# Reading a nanobody interface, mutant by mutant

The target is an OB-fold nucleic acid binding domain-containing protein from Paracoccaceae.

Target sequence: MKKAILTSLSLAFPGMAFANLTIADLQPETQVTISGIVDRITDEDTFVLRDDSGEVEIYLGPNLVPVAVGSAVTVSGIVDDGLKLEIYAQSLETSEGETFTFQHDYN

Starting nanobody: QVQLQESGGGLVQAGGSLRLSCAASGSNILLYFMGWYRQAPGKQRELVAVILWGSIDYADSVKGRFTISRDNAKNTVYLQMDSLRPEDTAVYYCNAKRIKNRDDEYWGQGTQVTVSS

Folding the sequences together gives this model.
Amino acid sequence: MKKAILTSLSLAFPGMAFANLTIADLQPETQVTISGIVDRITDEDTFVLRDDSGEVEIYLGPNLVPVAVGSAVTVSGIVDDGLKLEIYAQSLETSEGETFTFQHDYN
Amino acid sequence: QVQLQESGGGLVQAGGSLRLSCAASGSNILLYFMGWYRQAPGKQRELVAVILWGSIDYADSVKGRFTISRDNAKNTVYLQMDSLRPEDTAVYYCNAKRIKNRDDEYWGQGTQVTVSS
């Protein structure tokens, strides 16, 4: 019996960039779009996103977390480096299609 | 660690246009509030424009005349200055301020803009 490994792939959307980034694949100082589940809220403006490969902190600036623990979301932002990687969120889309855009105040 | 190099300043007649550039190296500008400030002789330095991703803010005195933008592939920020007036005469400085760790701030050396009547 052969196991079919359907990892597919991913990937090749015609004319588009590849989209199946996982949390383990994140690289510092890159612009990313990443999907996962809200695992926990750690501050009024910060939550942890989890996928099958790991977890990463999501910082929203002075903006309240607009989704509940357990929500499936897609986050776009920039990865900042440090001892642990963190994403500074530009936007968030829920599985129902609602989109939030985050302003990060310079004051 | 971030170096900012302004260019594009010069002498221009009132009503004219200039485009300033700020080339950044040492880090990705997407991690920073990128801004333009200006300082006229005898005046305090003032914010002109700031951009973070799709969020932009302008000083009231330049709204509708100046446009900040960026080119991520070139790690460069621009200030398009249209309908220039003599009161826009100043040294223009590029600024980078880190999103979360605001103590991490960098300045360029400045570029002179002179608007004549």
């Amino acid at each position: 019996m052969k196991k079919a490994i359907l990892t597919s792939l991913s990937l090749a959307f015609p004319g588009m960039a590849f989209a199946n980034l996982t949390i383990a694949d994140l690289q510092p100082e890159t612009q990313v779009t990443i999907s996962g589940i809200v695992d926990r809220i750690t501050d009024e403006d910060t939550f942890v996103l989890r996928d099958d490969s790991g977890e990463v902190e999501i910082y929203l600036g002075p903006n309240l977390v607009p989704v509940a623990v357990g929500s499936a979301v897609t986050v776009s932002g920039i990865v900042d480096d440090g001892l642990k990687l963190e994403i500074y969120a530009q936007s968030l889309e829920t599985s129902e299609g609602e989109t939030f855009t985050f302003q990060h105040d310079y004051n | 660690q971030v170096q900012l190099q302004e260019s594009g300043g010069g002498l221009v007649q009132a009503g004219g246009s200039l485009r300033l550039s700020c080339a950044a190296s040492g880090s990705n500008i997407l991690l920073y509030f990128m801004g333009w400030y200006r300082q006229a002789p005898g005046k305090q330095r003032e914010l002109v424009a700031v951009i973070l991703w799709g969020s932009i803010d302008y000083a009231d005195s330049v709204k509708g005349r100046f446009t900040i933008s960026r080119d991520n592939a070139k790690n460069t920020v621009y200030l398009q200055m249209d309908s220039l007036r003599p009161e826009d005469t100043a040294v223009y400085y590029c600024n980078a301020k880190r999103i979360k760790n605001r103590d991490d701030e960098y300045w360029g050396q400045g570029t002179q803009v002179t608007v004549s009547s």

All structures and binding outcomes here are computed, not measured. Numbering runs sequentially along each chain, not by an antibody scheme.

The binder's CDR1 lies against target E29, I78 and D80, while CDR2 reaches target Y88 and H104. CDR3 pairs positive charges with target D80, D81 and E86. Each mutant is compared with the parent sequence, the best design so far, and all mutations are in the binder.

## Mutant 1

Is binding predicted to improve with S27→L + R98→Y + I99→N? S27 hydrogen-bonds to target E29, R98 forms salt bridges with target D80 and D81, and I99 rests on target Y88.

Result: No, it is predicted to be far worse. No reliable placement emerges. Losing hydrogen bonding, charge or hydrophobic contact could each contribute.

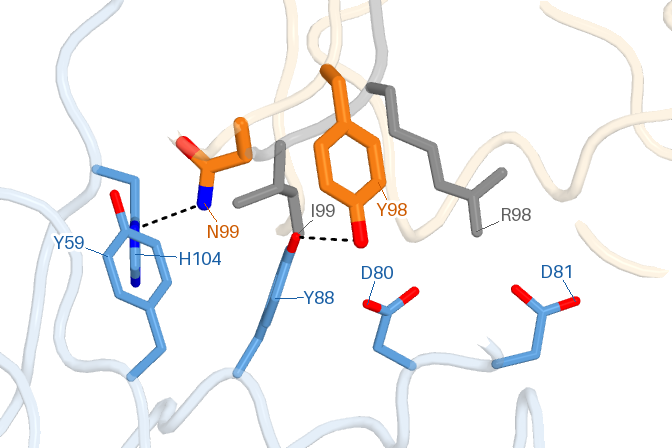
I99→N and R98→Y near target D80, D81 and Y88, with old side chains gray, new ones orange and target residues blue. Each close-up shows one of several predicted models, with close polar atoms joined by dashes; the discussion ignores those that don't recur across predictions.

## Mutant 2

Would skipping L30→N + L52→G + R102→G mean missing a better predicted binder? L30 touches target Q31 and I78, L52 meets target H104, and R102 hydrogen-bonds to the backbone of target D105 and Y106.

Result: No, predicted binding declines. The pose is uncertain, and no single mutation can be blamed.

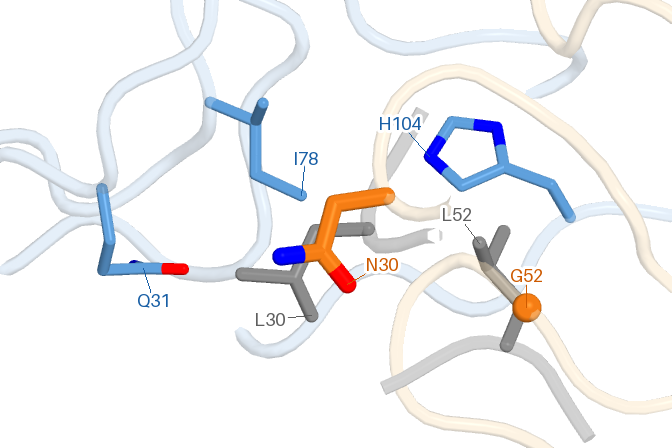
L30→N and L52→G near target Q31, I78 and H104.

## Mutant 3

Is F33→T predicted to make the better binder? In CDR1, F33 lies against target H104, D105 and Y106.

Result: No, predicted worse, with no dependable pose. In this parent sequence, the ring probably fills space that threonine cannot.

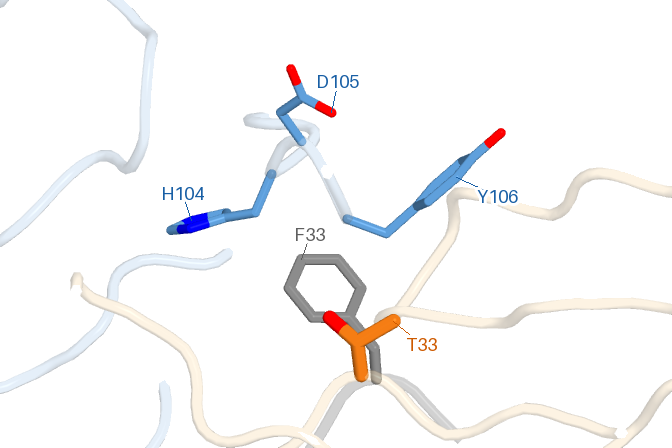
F33→T beside target H104, D105 and Y106.

## Mutant 4

Does predicted binding get worse or better with F33→L + L52→V + I99→T? F33 and L52 both touch target H104, and I99 contacts target Y88.

Result: Much worse, most likely. The binder's position is unresolved; shrinking these side chains together may remove too much nonpolar contact.

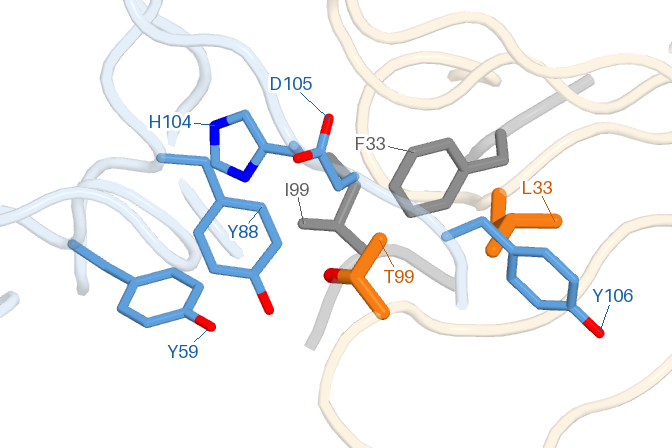
F33→L and I99→T near target Y88, H104 and Y106.

## Mutant 5

Is binding expected to improve with S55→T + I99→T? In CDR2, S55 only grazes target Q103, while I99 leans on target Y88.

Result: No, it is expected to worsen, and the pose is unclear. Polar threonine may suit the tyrosine ring less well, though that mutation is not isolated.

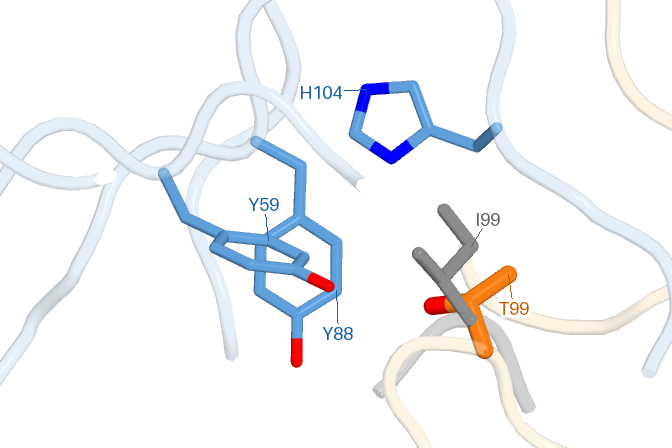
I99→T near target Y59, Y88 and H104.

## Mutant 6

Would dropping S55→K + D57→H + I99→D forfeit a predicted gain? S55 skims target Q103, binder D57 has no lasting partner, and I99 meets target Y88.

Result: No, predicted binding declines sharply. No trustworthy pose appears. Aspartate is plausibly a poor match for an aromatic patch on an acidic target, but the other mutations may matter too.

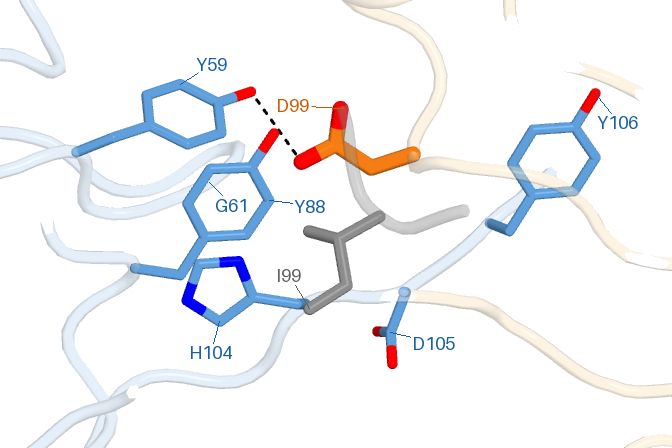
I99→D near target Y59, Y88 and H104.

## Mutant 7

Is F33→L + R102→Q predicted to be the better binder? F33 and R102 both engage target D105 and Y106.

Result: No, predicted worse. Placement is doubtful, perhaps because both mutations loosen the hold on the target's tail.

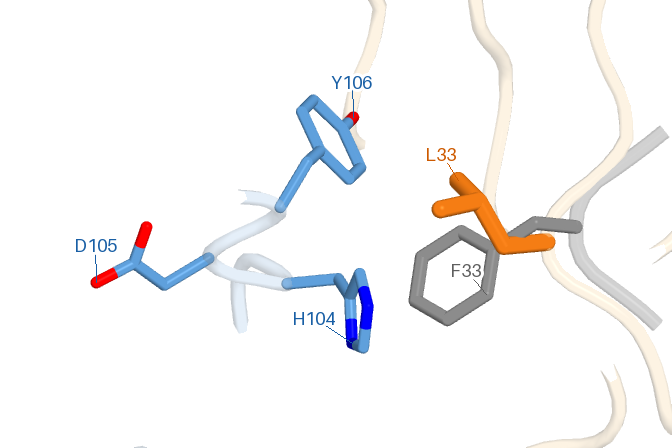
F33→L beside target H104, D105 and Y106.

## Mutant 8

Which way does predicted binding move with L31→A + V50→A + L52→F? L31 sits among target E29, I78, D80 and Y88; V50 touches target Y106, and L52 target H104.

Result: Worse, most likely. Without a credible pose, gaps left by alanine cannot be told from crowding by phenylalanine.

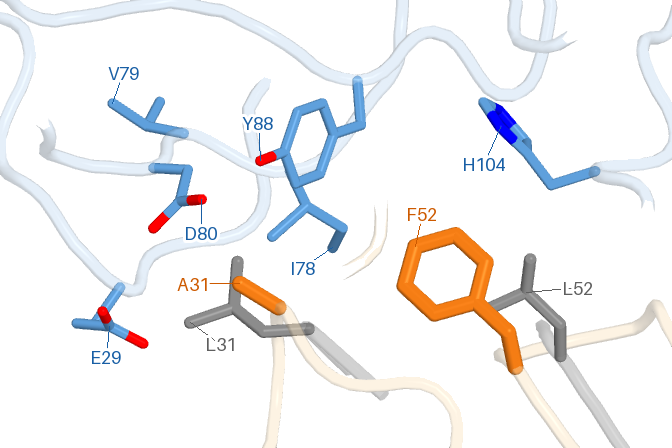
L31→A and L52→F near target E29, I78, Y88 and H104.

## Mutant 9

Does the model favor L30→R + S55→A? L30 contacts target Q31 and I78, and S55 brushes target Q103.

Result: No, predicted binding is about the same. R30 keeps only target I78, and A55 has no stable contact. Binder S27 and N28 lose hydrogen bonds to target E29, while K97 and R98 gain them to target Y106 and Y88, respectively. These shifts may cancel. The parent sequence stays.

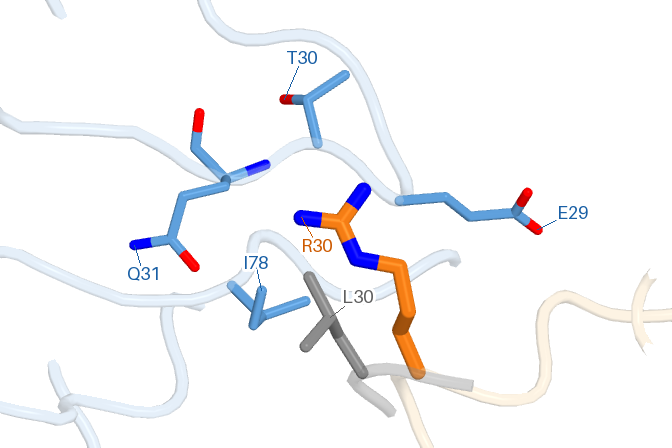
L30→R near target E29, Q31 and I78.

## Mutant 10

Would leaving out V50→I mean missing a better predicted binder? In CDR2, V50 rests against target Y106.

Result: No, it is predicted to bind about the same and is not kept. I50 touches the same tyrosine, so its extra carbon apparently adds little.

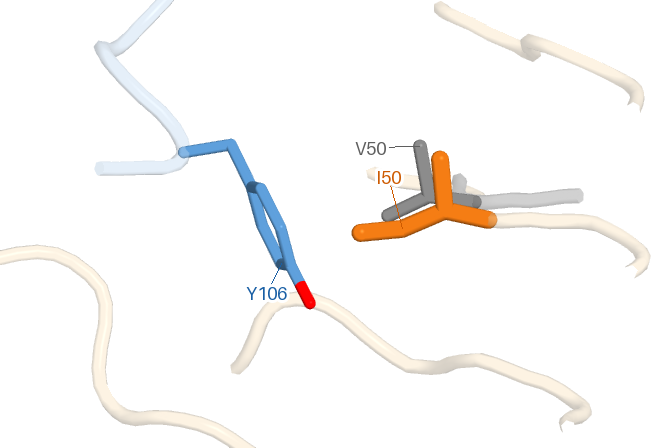
V50→I beside target Y106.

## Mutant 11

Is R98→Y predicted to make the better binder? R98 pairs with target D80 and D81.

Result: No, predicted far worse, with no settled pose. Neutral tyrosine cannot replace the salt bridges, suggesting that this charge anchors CDR3. This mutation could by itself account for mutant 1.

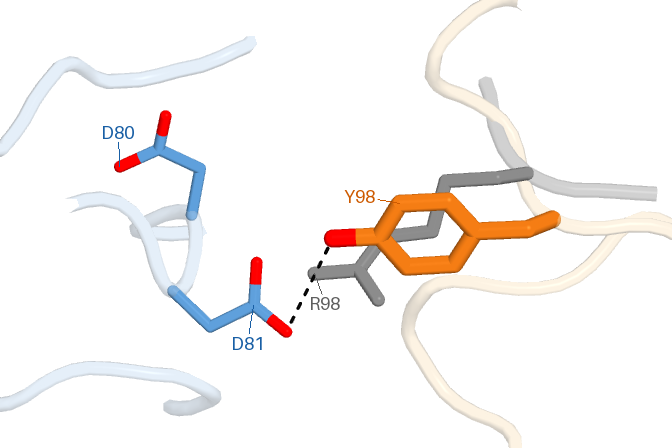
R98→Y beside target D80 and D81.

## Mutant 12

Does predicted binding get worse or better with N28→S? In CDR1, N28 lies against target E29, hydrogen-bonding both through its own backbone and to the target's.

Result: Better, most likely, and this becomes the parent sequence. S28 stays against target E29, keeping the bond from its own backbone. Binder L31 gains target D81, while L30 loses target Q31 and R98 loses its bridge to target D80. These contacts do not explain the gain.

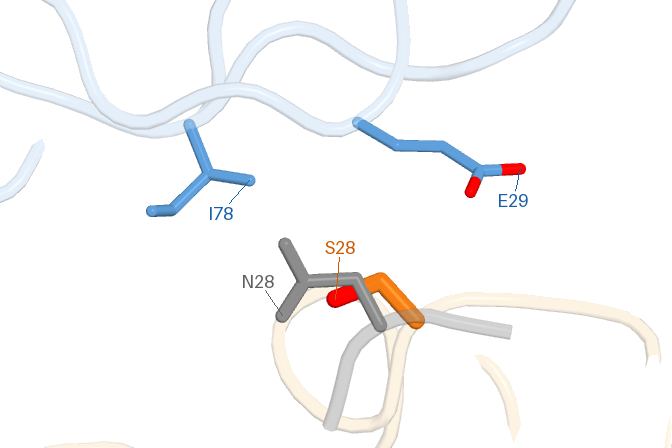
N28→S near target E29 and I78.

## Mutant 13

Is binding predicted to improve with S27→A + L30→G + K97→Y? S27 hydrogen-bonds to target E29, L30 touches target I78, and K97 lies against target Y106.

Result: No, it is predicted to worsen. Y97 retains target Y106, but A27 and G30 scarcely reach their partners. Losing the hydroxyl and the leucine side chain may loosen CDR1.

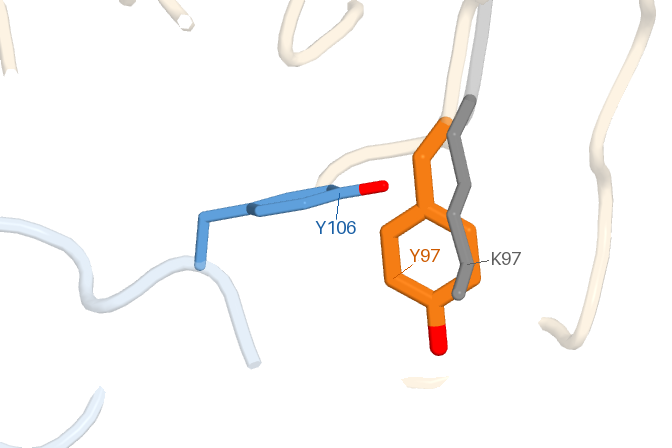
K97→Y beside target Y106.

## Mutant 14

Would discarding F33→L forfeit a predicted gain? F33 spans target H104, D105 and Y106.

Result: No, predicted binding falls steeply. L33 reaches only target Y106, and binder Y37 loses its hydrogen bond to that residue. With its present neighbors, the flat ring seems to support the target's tail better.

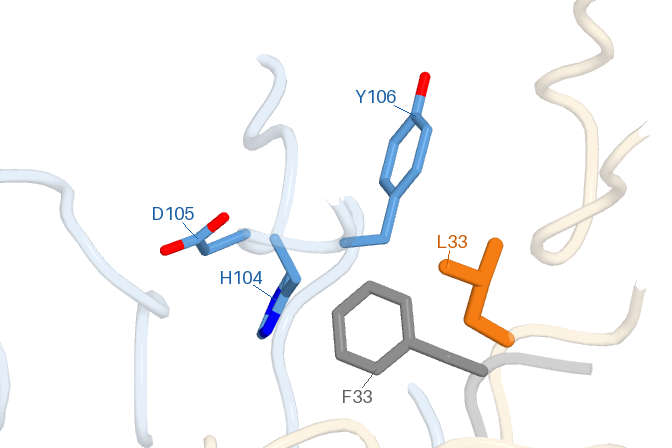
F33→L near target H104, D105 and Y106.

## Mutant 15

Is L30→W predicted to make the better binder? L30 makes hydrophobic contact with target I78.

Result: No, predicted worse. W30 touches target Q31 as well as I78, so lost contact is not the explanation. The rigid ring may fit awkwardly.

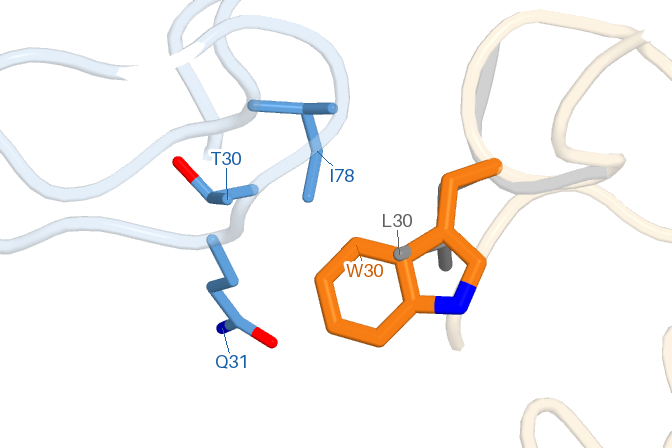
L30→W near target T30, Q31 and I78.

## Mutant 16

Which way does predicted binding move with V50→F + I99→F? V50 meets target Y106, and I99 target Y88.

Result: Much worse, most likely. F50 keeps target Y106, and F99 touches target Y59, Y88 and H104. Despite the wider contact, either ring could crowd the interface.

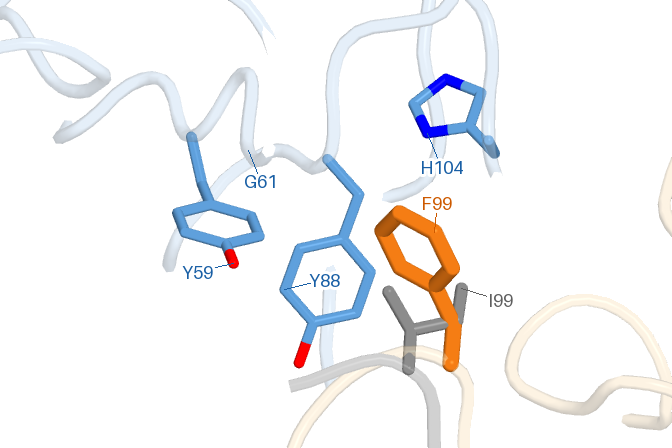
I99→F among target Y59, Y88 and H104.

## Mutant 17

Is binding expected to improve with L31→V + N101→H? L31 touches target E29, I78, D80, D81 and Y88; in CDR3, N101 has no consistent partner.

Result: Yes, it is predicted to be better, and both mutations join the parent sequence. V31 keeps target E29, D80 and Y88, H101 hydrogen-bonds to target E86, and binder R98 regains its bridge to target D80. These polar links may explain the gain, though neither mutation is tested alone.

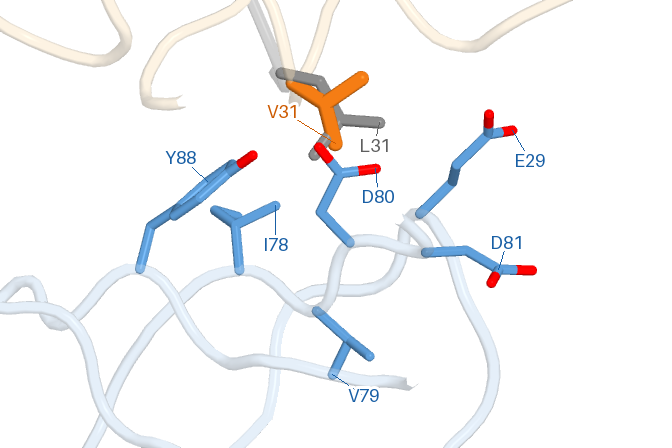
L31→V near target E29, D80 and Y88.

## Mutant 18

Would skipping F33→T + L52→A + W53→L mean missing a better predicted binder? F33 covers target H104 through Y106, L52 now just grazes target H104, and W53 contacts target I78, Y88, Q90 and H104.

Result: Yes, predicted binding improves, and all three are kept. T33 and A52 make only faint contact. L53 retains tryptophan's partners and adds a backbone-to-backbone hydrogen bond with target H104. Binder L30 gains target T30, and S55 settles against target Q103. Since F33→T alone was unfavorable in the starting design, its effect seems to depend on context; trimming these side chains together may let CDR2 approach more closely.

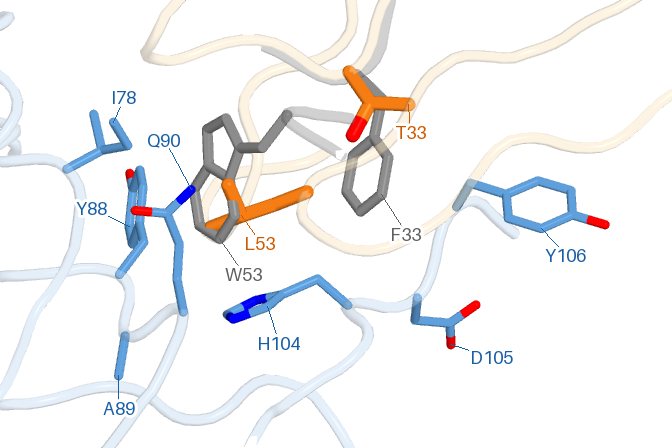
W53→L and F33→T near target Y88, H104 and Y106, with the old binder laid onto the new pose.

## What the target favors

The best design is mutant 18, carrying N28→S + L31→V + F33→T + L52→A + W53→L + N101→H. It is predicted to bind far better than the start, with a confidently modelled interface.

Final sequence: QVQLQESGGGLVQAGGSLRLSCAASGSSILVYTMGWYRQAPGKQRELVAVIALGSIDYADSVKGRFTISRDNAKNTVYLQMDSLRPEDTAVYYCNAKRIKHRDDEYWGQGTQVTVSS

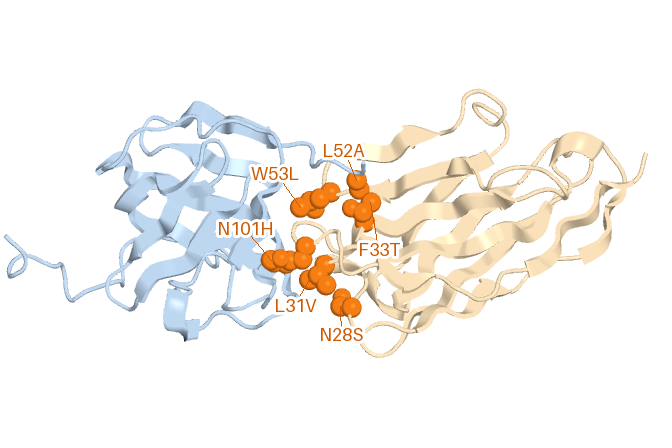
The final complex, with target pale blue, binder pale orange and side chains that differ from the start as orange spheres.

The predictions favor positive and hydrogen-bonding side chains in CDR3: R98 for target D80 and D81, K100 for target E57 and E86, H101 for target E86, and R102 for the backbone of target N107. Small polar residues at binder positions 27 and 28 suit target E29.

Moderate aliphatic side chains supply much of the packing: L30 against target I78, V31 against target E29 and D80, V50 against target Y106, and L53 and I99 against target Y88 and H104.

The predictions argue against tyrosine at binder position 98, tryptophan at 30, paired phenylalanines at 50 and 99, and shrinking F33 on its own. Polar replacements for I99 also fare poorly, although they are tested only alongside other mutations.